Engineer: The target is a LytR/AlgR family response regulator transcription factor from Clostridium, possibly one domain of it: MYSILIVEDDSVQSTILKTMLESLDFQLNIYKATNELEALNILNKNNIDLFFMDIDLGSSSGLELAFKIRKDPKYEFSWIIFLTTHMQYITQAFKEIHCYDYILKPYDKNEVLDIH
The binder is a 71-residue minibinder, and this is the starting sequence: SEEETIKEMKEFVKEEFSEFIKLVKEGKSIPGFSEDDRNVFKDLIAAPNDKQYIKAFRKANRAYNRYRRAQ
How does it sit?

Analyst: Two of its helices do the work. Binder helix 1 lies along the target helix that runs from M87 to K95: E2, T5 and I6 touch M87, E8 and M9 reach T91, F12 covers F94 and K95, and E15 forms a salt bridge with K95. Binder helix 3 spans more ground. I54 and F57 rest on the same target helix, R58 and R62 pair with target D101, N65 and R66 work around target Y100, and R68 and R69 lie against target F77. No binding was measured: the structures and the effects we discuss all come from a structure prediction model.

Engineer: The first variant has two edits, E8->Y and N65->Y. In the parent, E8 hydrogen-bonds to target T91, while N65 bonds to the backbone of C99 and packs against Y100. What is the net effect on binding?

Analyst: A large net loss in predicted binding, so the parent stays. Y8 still covers T91 and adds K95, and Y65 spreads over W79, H98, C99 and Y100, so contact alone doesn't rescue it. Binder E2 and T5 both lose M87. Perhaps two bulky rings push helix 1 out of place, though the pair can't be separated.

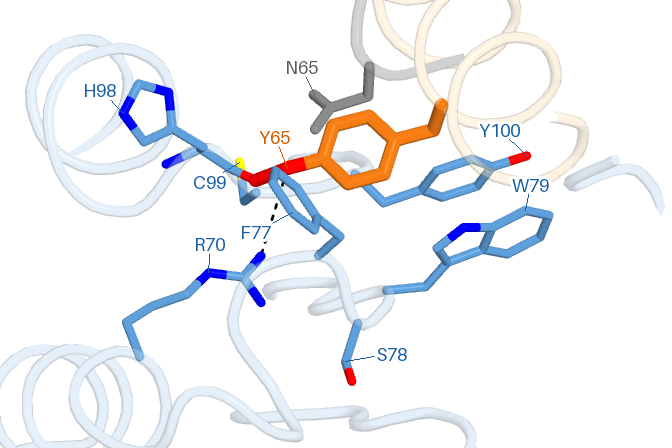
N65->Y, old side chain in gray and new one in orange, near target residues W79, H98, C99 and Y100 in blue. In every panel, a dashed line is a polar contact in that particular model; some don't hold up in repeat predictions, and the text doesn't count them.

Engineer: I'm planning to introduce I6->N and R58->L. I6 sits on target M87. R58 has salt bridges to D101 and E111 and a hydrogen bond to the backbone of Y102. What happens to binding?

Analyst: Binding is predicted to decrease, by a wide margin, and the parent is kept. N6 makes only slight contact with M87, and L58 turns to I90 and F94, leaving both acids unpaired. A likely reason is that leucine has no charge to offer D101 and E111, but I6->N may contribute too.

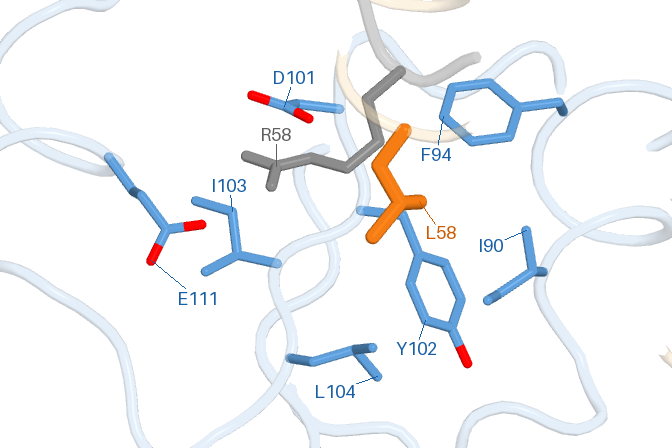
R58->L, with target residues I90, F94, D101, Y102 and E111.

Engineer: Should I prioritize E8->N with R69->A? E8 hydrogen-bonds to T91, and R69 packs on F77 and bonds to its backbone.

Analyst: No particular reason to; predicted binding is about unchanged, and the parent stays. N8 has little hold on T91, and A69 keeps some packing on F77 without the hydrogen bond. These two contacts may simply carry little weight, unless one edit hides the effect of the other.

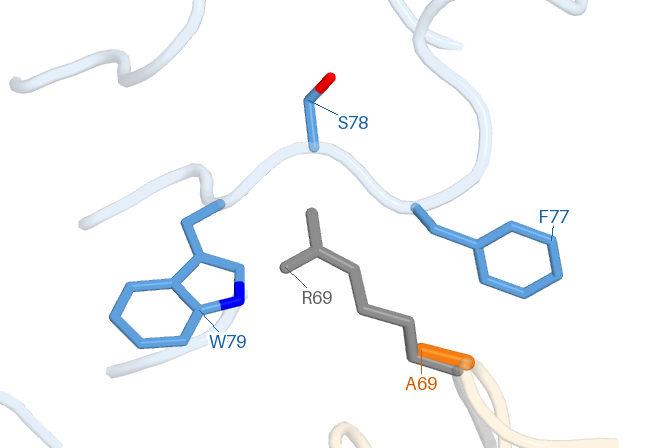
R69->A, with target residues F77, S78 and W79.

Engineer: Next are E2->M and E16->D. E2 packs on M87, and E16 only grazes K95. How does that change net binding?

Analyst: A net gain is predicted, and both edits carry forward into a new parent. M2 has no steady contact with the target, while D16 now forms a salt bridge with K95, next to the one from E15. The added pairing of opposite charges is a plausible source of the gain, but the edits were never tried apart.

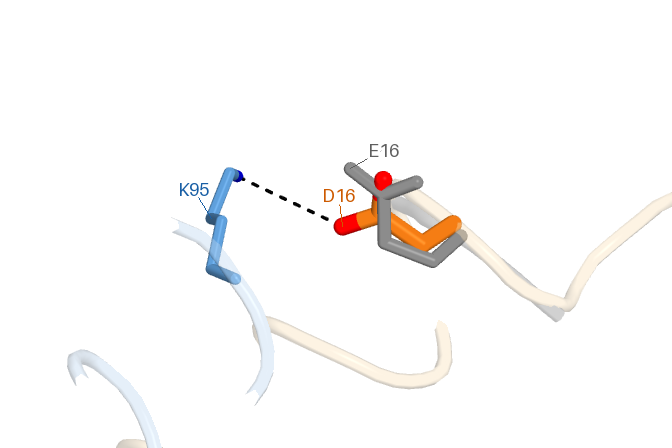
E16->D, with target residue K95.

Engineer: On that parent, I'd introduce F57->Y and R69->W. F57 packs on I90 and F94, and R69 on F77. What happens to binding?

Analyst: It is predicted to decrease. The parent stays. Y57 still touches I90 and F94, and W69 still touches F77; the visible loss is N65's packing on Y100. One possibility is that tyrosine's hydroxyl is a poor fit in a greasy spot, but the contacts don't settle which edit costs more.

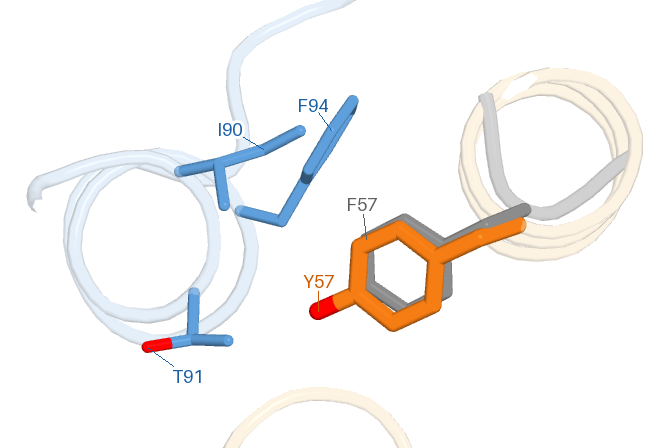
F57->Y, with target residues I90, T91 and F94.

Engineer: Is the I21->V and R69->K variant one to prioritize? I21 has no steady contact with the target, and R69 packs on F77.

Analyst: There's no reason to favor it: binding is predicted to be about the same, so the parent is retained. V21 remains away from the target and K69 still packs on F77. Both swaps are conservative, in size for one and in charge for the other, which fits the flat result.

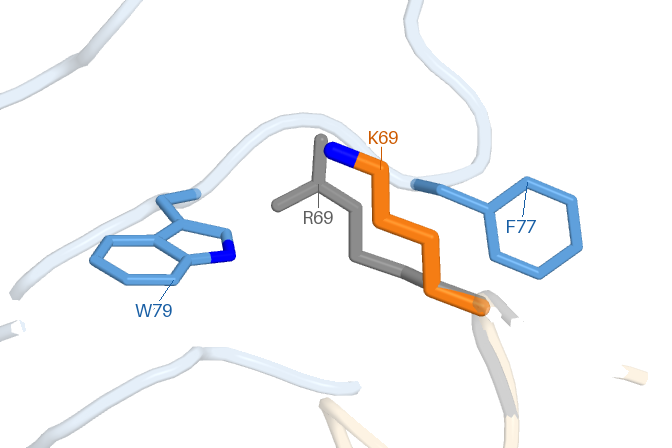
R69->K, with target residues F77 and W79.

Engineer: What is the net effect of R62->V with R68->Y? R62 packs on Y100 and D101 and has a salt bridge to D101. R68 packs on F77 and H98.

Analyst: A net loss in predicted binding, and the parent is unchanged. V62 still touches Y100 and D101 but can't pair with the acid, and Y68 keeps F77 while giving up H98. Elsewhere, N65 loses its bond to the backbone of H98, and binder R69 ends up near target R70, a like charge. The missing salt bridge is a reasonable suspect, though not an isolated one.

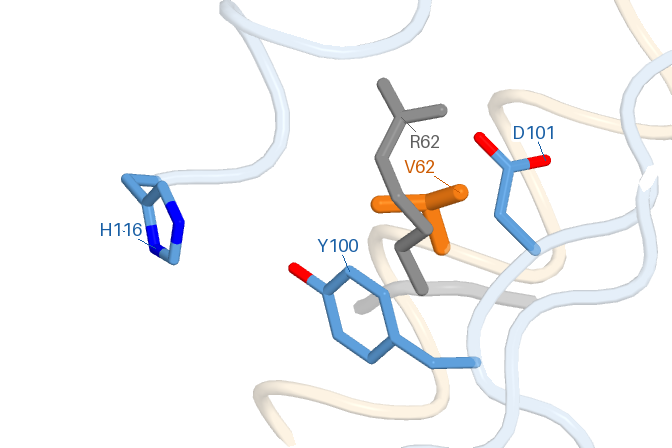
R62->V, with target residues Y100, D101 and H116.

Engineer: Suppose I introduce R58->K and R69->V. R58 bridges D101 and E111, bonds to the backbone of Y102 and packs on F94. R69 packs on F77. Where does binding go?

Analyst: Down, and far down, in the prediction; the parent holds. K58 keeps D101 and the Y102 backbone but loses E111. V69 stays on F77, while N65 lets go of both H98 and Y100. Lysine keeps the positive charge, so the inference is that charge alone isn't enough at 58 and arginine's broader group matters, with V69 as a possible accomplice.

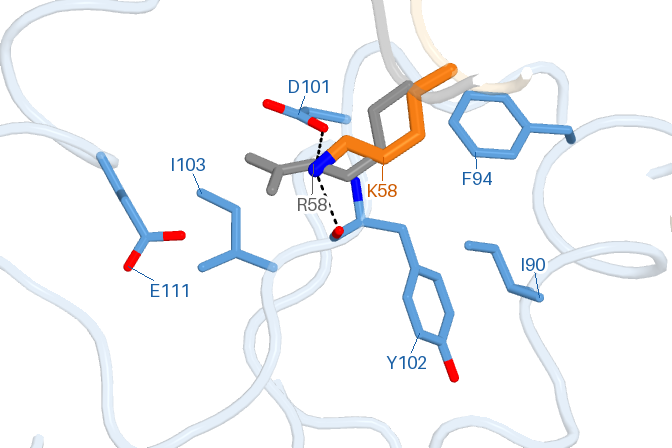
R58->K, with target residues F94, D101, Y102 and E111.

Engineer: Should K7->R and F57->A be prioritized? K7 has no steady contact with the target, and F57 packs on I90 and F94.

Analyst: Yes; predicted binding rises, and both edits join the parent. R7 still touches nothing steadily, and A57 barely meets F94. Around them, M9 now packs on F94 and its backbone hydrogen-bonds to T91, and F12 reaches T91. There are losses as well: D16's salt bridge with K95 and E8's hydrogen bond to T91. Perhaps the smaller alanine lets helix 1 settle better, but K7->R can't be ruled out as a contributor.

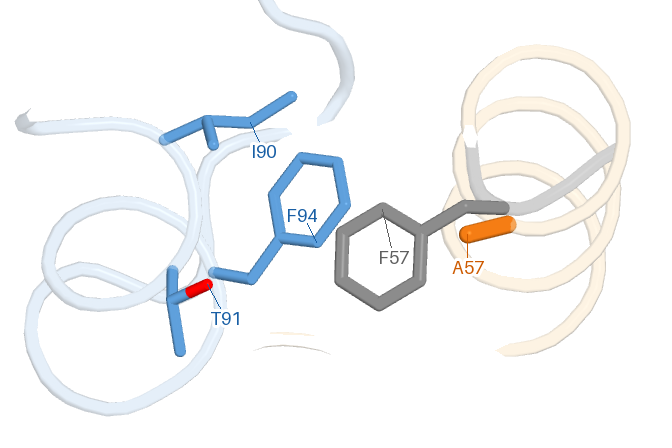
F57->A, with target residues I90, T91 and F94.

Engineer: On the updated parent, consider T5->I and R69->K. T5 sits loosely near M87, Q88, I90 and T91, and R69 packs on F77. What is the net effect?

Analyst: No real net effect is predicted, so the parent carries on. I5 packs more firmly on M87 and Q88, and K69 keeps F77. The extra greasy contact at this end of helix 1 seems to buy little, unless K69 offsets it.

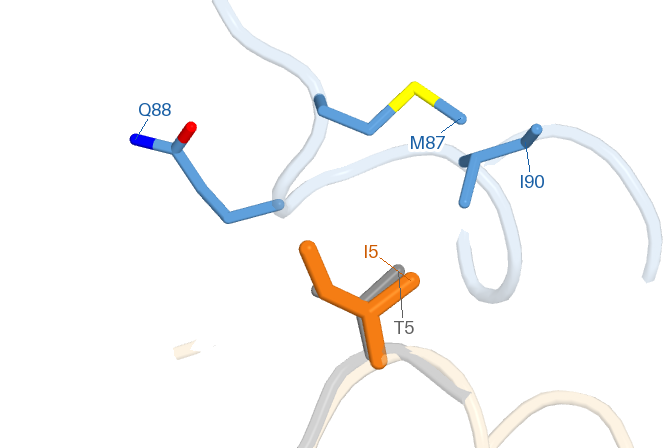
T5->I, with target residues M87, Q88 and I90.

Engineer: I have E8->Q and R66->M in mind. E8 packs on T91. R66 hydrogen-bonds to Y100 and packs on Y100 and H116. What happens to binding?

Analyst: Binding is predicted to fall, and the parent remains. Q8 still packs on T91. M66 keeps Y100 but loses the hydrogen bond and H116, and N65 no longer packs on Y100. Methionine's side chain can't replace arginine's hydrogen-bonding group, which may explain the drop, although E8->Q came along with it.

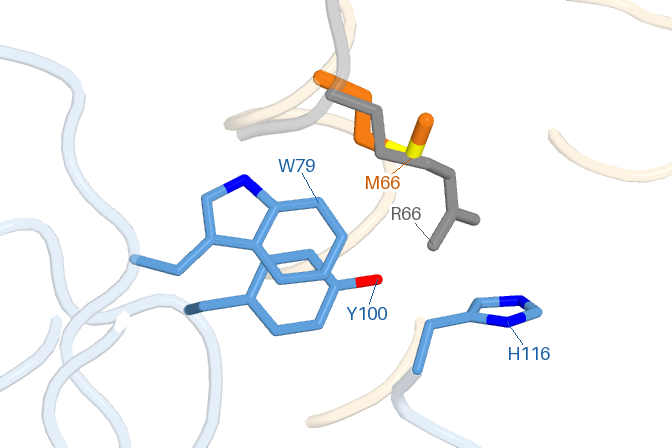
R66->M, with target residues W79, Y100 and H116.

Engineer: Is E15->P with R68->A worth prioritizing? E15 has the salt bridge to K95, and R68 packs on F77 and H98.

Analyst: No, deprioritize it; predicted binding falls sharply, and the parent stays. The model doesn't settle on a reliable placement for this variant, so its new contacts can't be read. Proline tends to break helices, and here it also removes a charge that pairs with K95, so it is a natural suspect. The share due to R68->A is unknown.

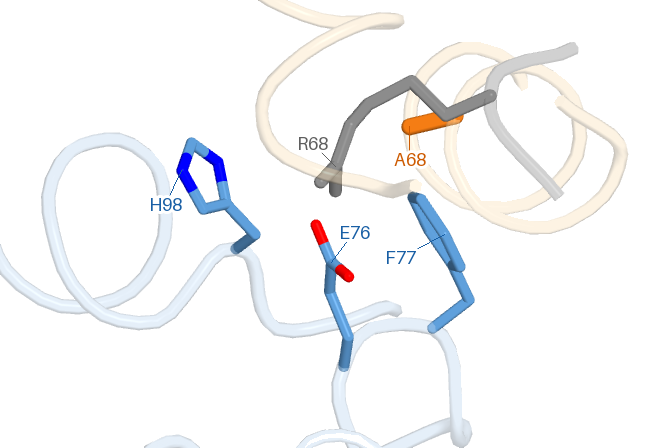
R68->A, with the variant laid onto the earlier design's pose, near target residues E76, F77 and H98.

Engineer: What is the net effect of N61->L with R68->K? N61 packs on F94 and hydrogen-bonds to the backbones of C99 and Y100. R68 packs on F77 and H98.

Analyst: A large net loss is predicted, and the parent is kept. Again the placement is too uncertain to read contacts from. Leucine's side chain can't make N61's hydrogen bonds, which may be the main cost; R68->K keeps the charge, but its effect isn't isolated.

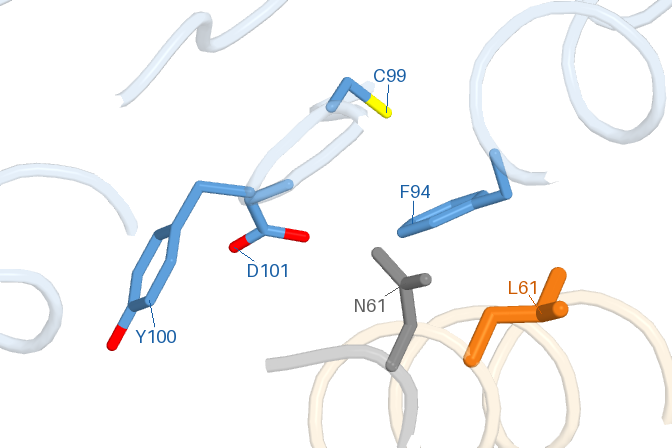
N61->L, with target residues F94, C99, Y100 and D101.

Engineer: And if I introduce N61->F and R69->P? N61 has those same contacts, and R69 packs on F77.

Analyst: Binding is predicted to decrease greatly, so the parent doesn't change. No trustworthy placement emerges here either. Phenylalanine, like leucine, has no polar group for those backbones, and a proline near the end of helix 3 could add its own damage.

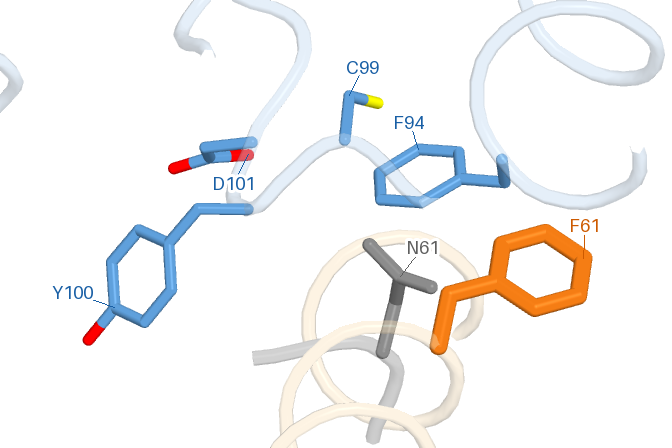
N61->F, with target residues F94, C99, Y100 and D101.

Engineer: Should I prioritize M2->K and T5->N? M2 makes slight contact with M87, and T5 sits loosely over M87, Q88, I90 and T91.

Analyst: No particular reason; predicted binding is about the same, and the parent stays. K2 has no steady contact, and N5 hovers near M87, Q88 and T91. Neither old residue held much, so there was little to lose.

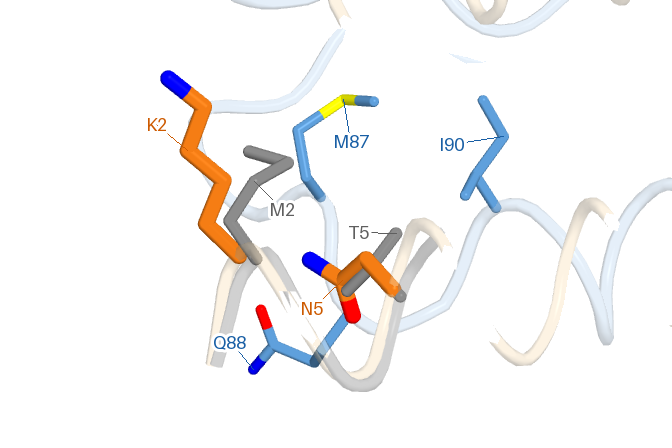
M2->K and T5->N, with target residues M87, Q88 and I90.

Engineer: What does M9->L with R68->P do to net binding? M9 packs on I90, T91 and F94, and its backbone bonds to T91. R68 packs on F77 and H98.

Analyst: A net loss is predicted, and the parent stands. L9 keeps the backbone bond and F94 but drops its packing on I90. P68 has no steady contact at all, and N65 loses its bond to the backbone of C99. Losing arginine's reach at 68 is a likely part of the cost, with the share from M9->L unclear.

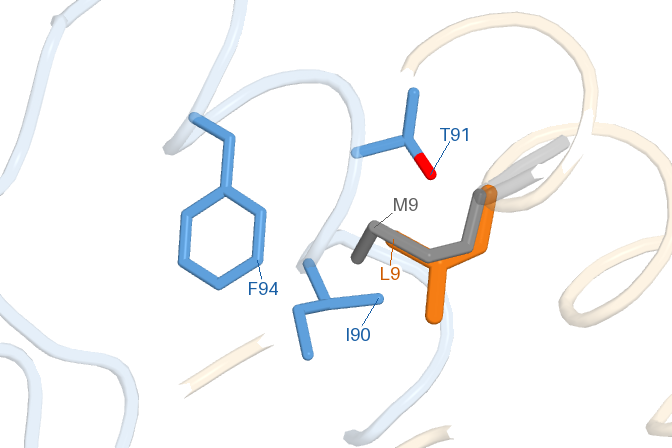
M9->L, with target residues I90, T91 and F94.

Engineer: Which design is the best overall, then?

Analyst: The parent carrying E2->M, E16->D, K7->R and F57->A, which is predicted to bind far better than the start: SMEETIREMKEFVKEDFSEFIKLVKEGKSIPGFSEDDRNVFKDLIAAPNDKQYIKAARKANRAYNRYRRAQ

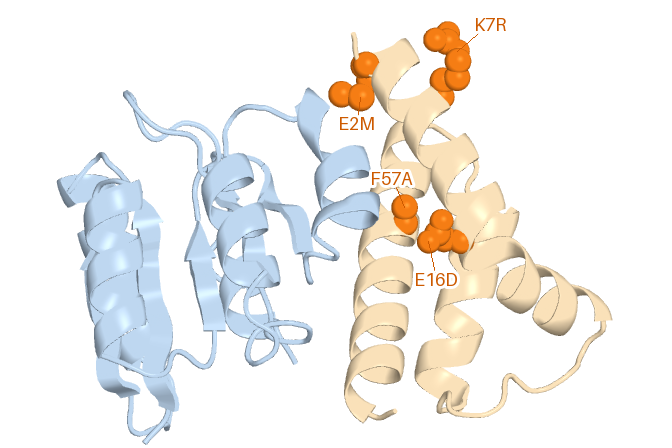
The whole final complex, target in pale blue and binder in pale orange, with the side chains that differ from the start as orange spheres.

Engineer: So what does this target want from a binder?

Analyst: The predictions favor a positively charged, hydrogen-bonding helix 3. Keep arginine at 58 for D101 and E111: both leucine and lysine there came with large losses. Keep arginine at 62 for D101 and at 66 for Y100, since a greasy replacement at either came with a loss. Position 61 wants a small polar side chain that can reach the backbones of C99 and Y100; leucine and phenylalanine both fared very badly. N65 does similar work, and tyrosine is a poor bet there. Arginine at 68, over F77 and H98, is also best left alone, as all four replacements came with losses, though always beside another edit.

On helix 1, the favored pattern is greasy residues at 9 and 12 against I90, T91 and F94, with an acid at 15 for K95. Position 57 favors small alanine over phenylalanine, with the doubt that K7->R came with it. An acid at 16 can pair with K95, but the final design no longer shows that bridge, so it isn't essential.

Positions 2 and 5 look forgiving, and 69 accepts lysine and perhaps alanine. Avoid proline within these helices, bulky rings at 61 or 65, and any trade of a paired charge for grease. Because every variant carried two edits, each of these lessons is a lead to test singly, not a settled rule.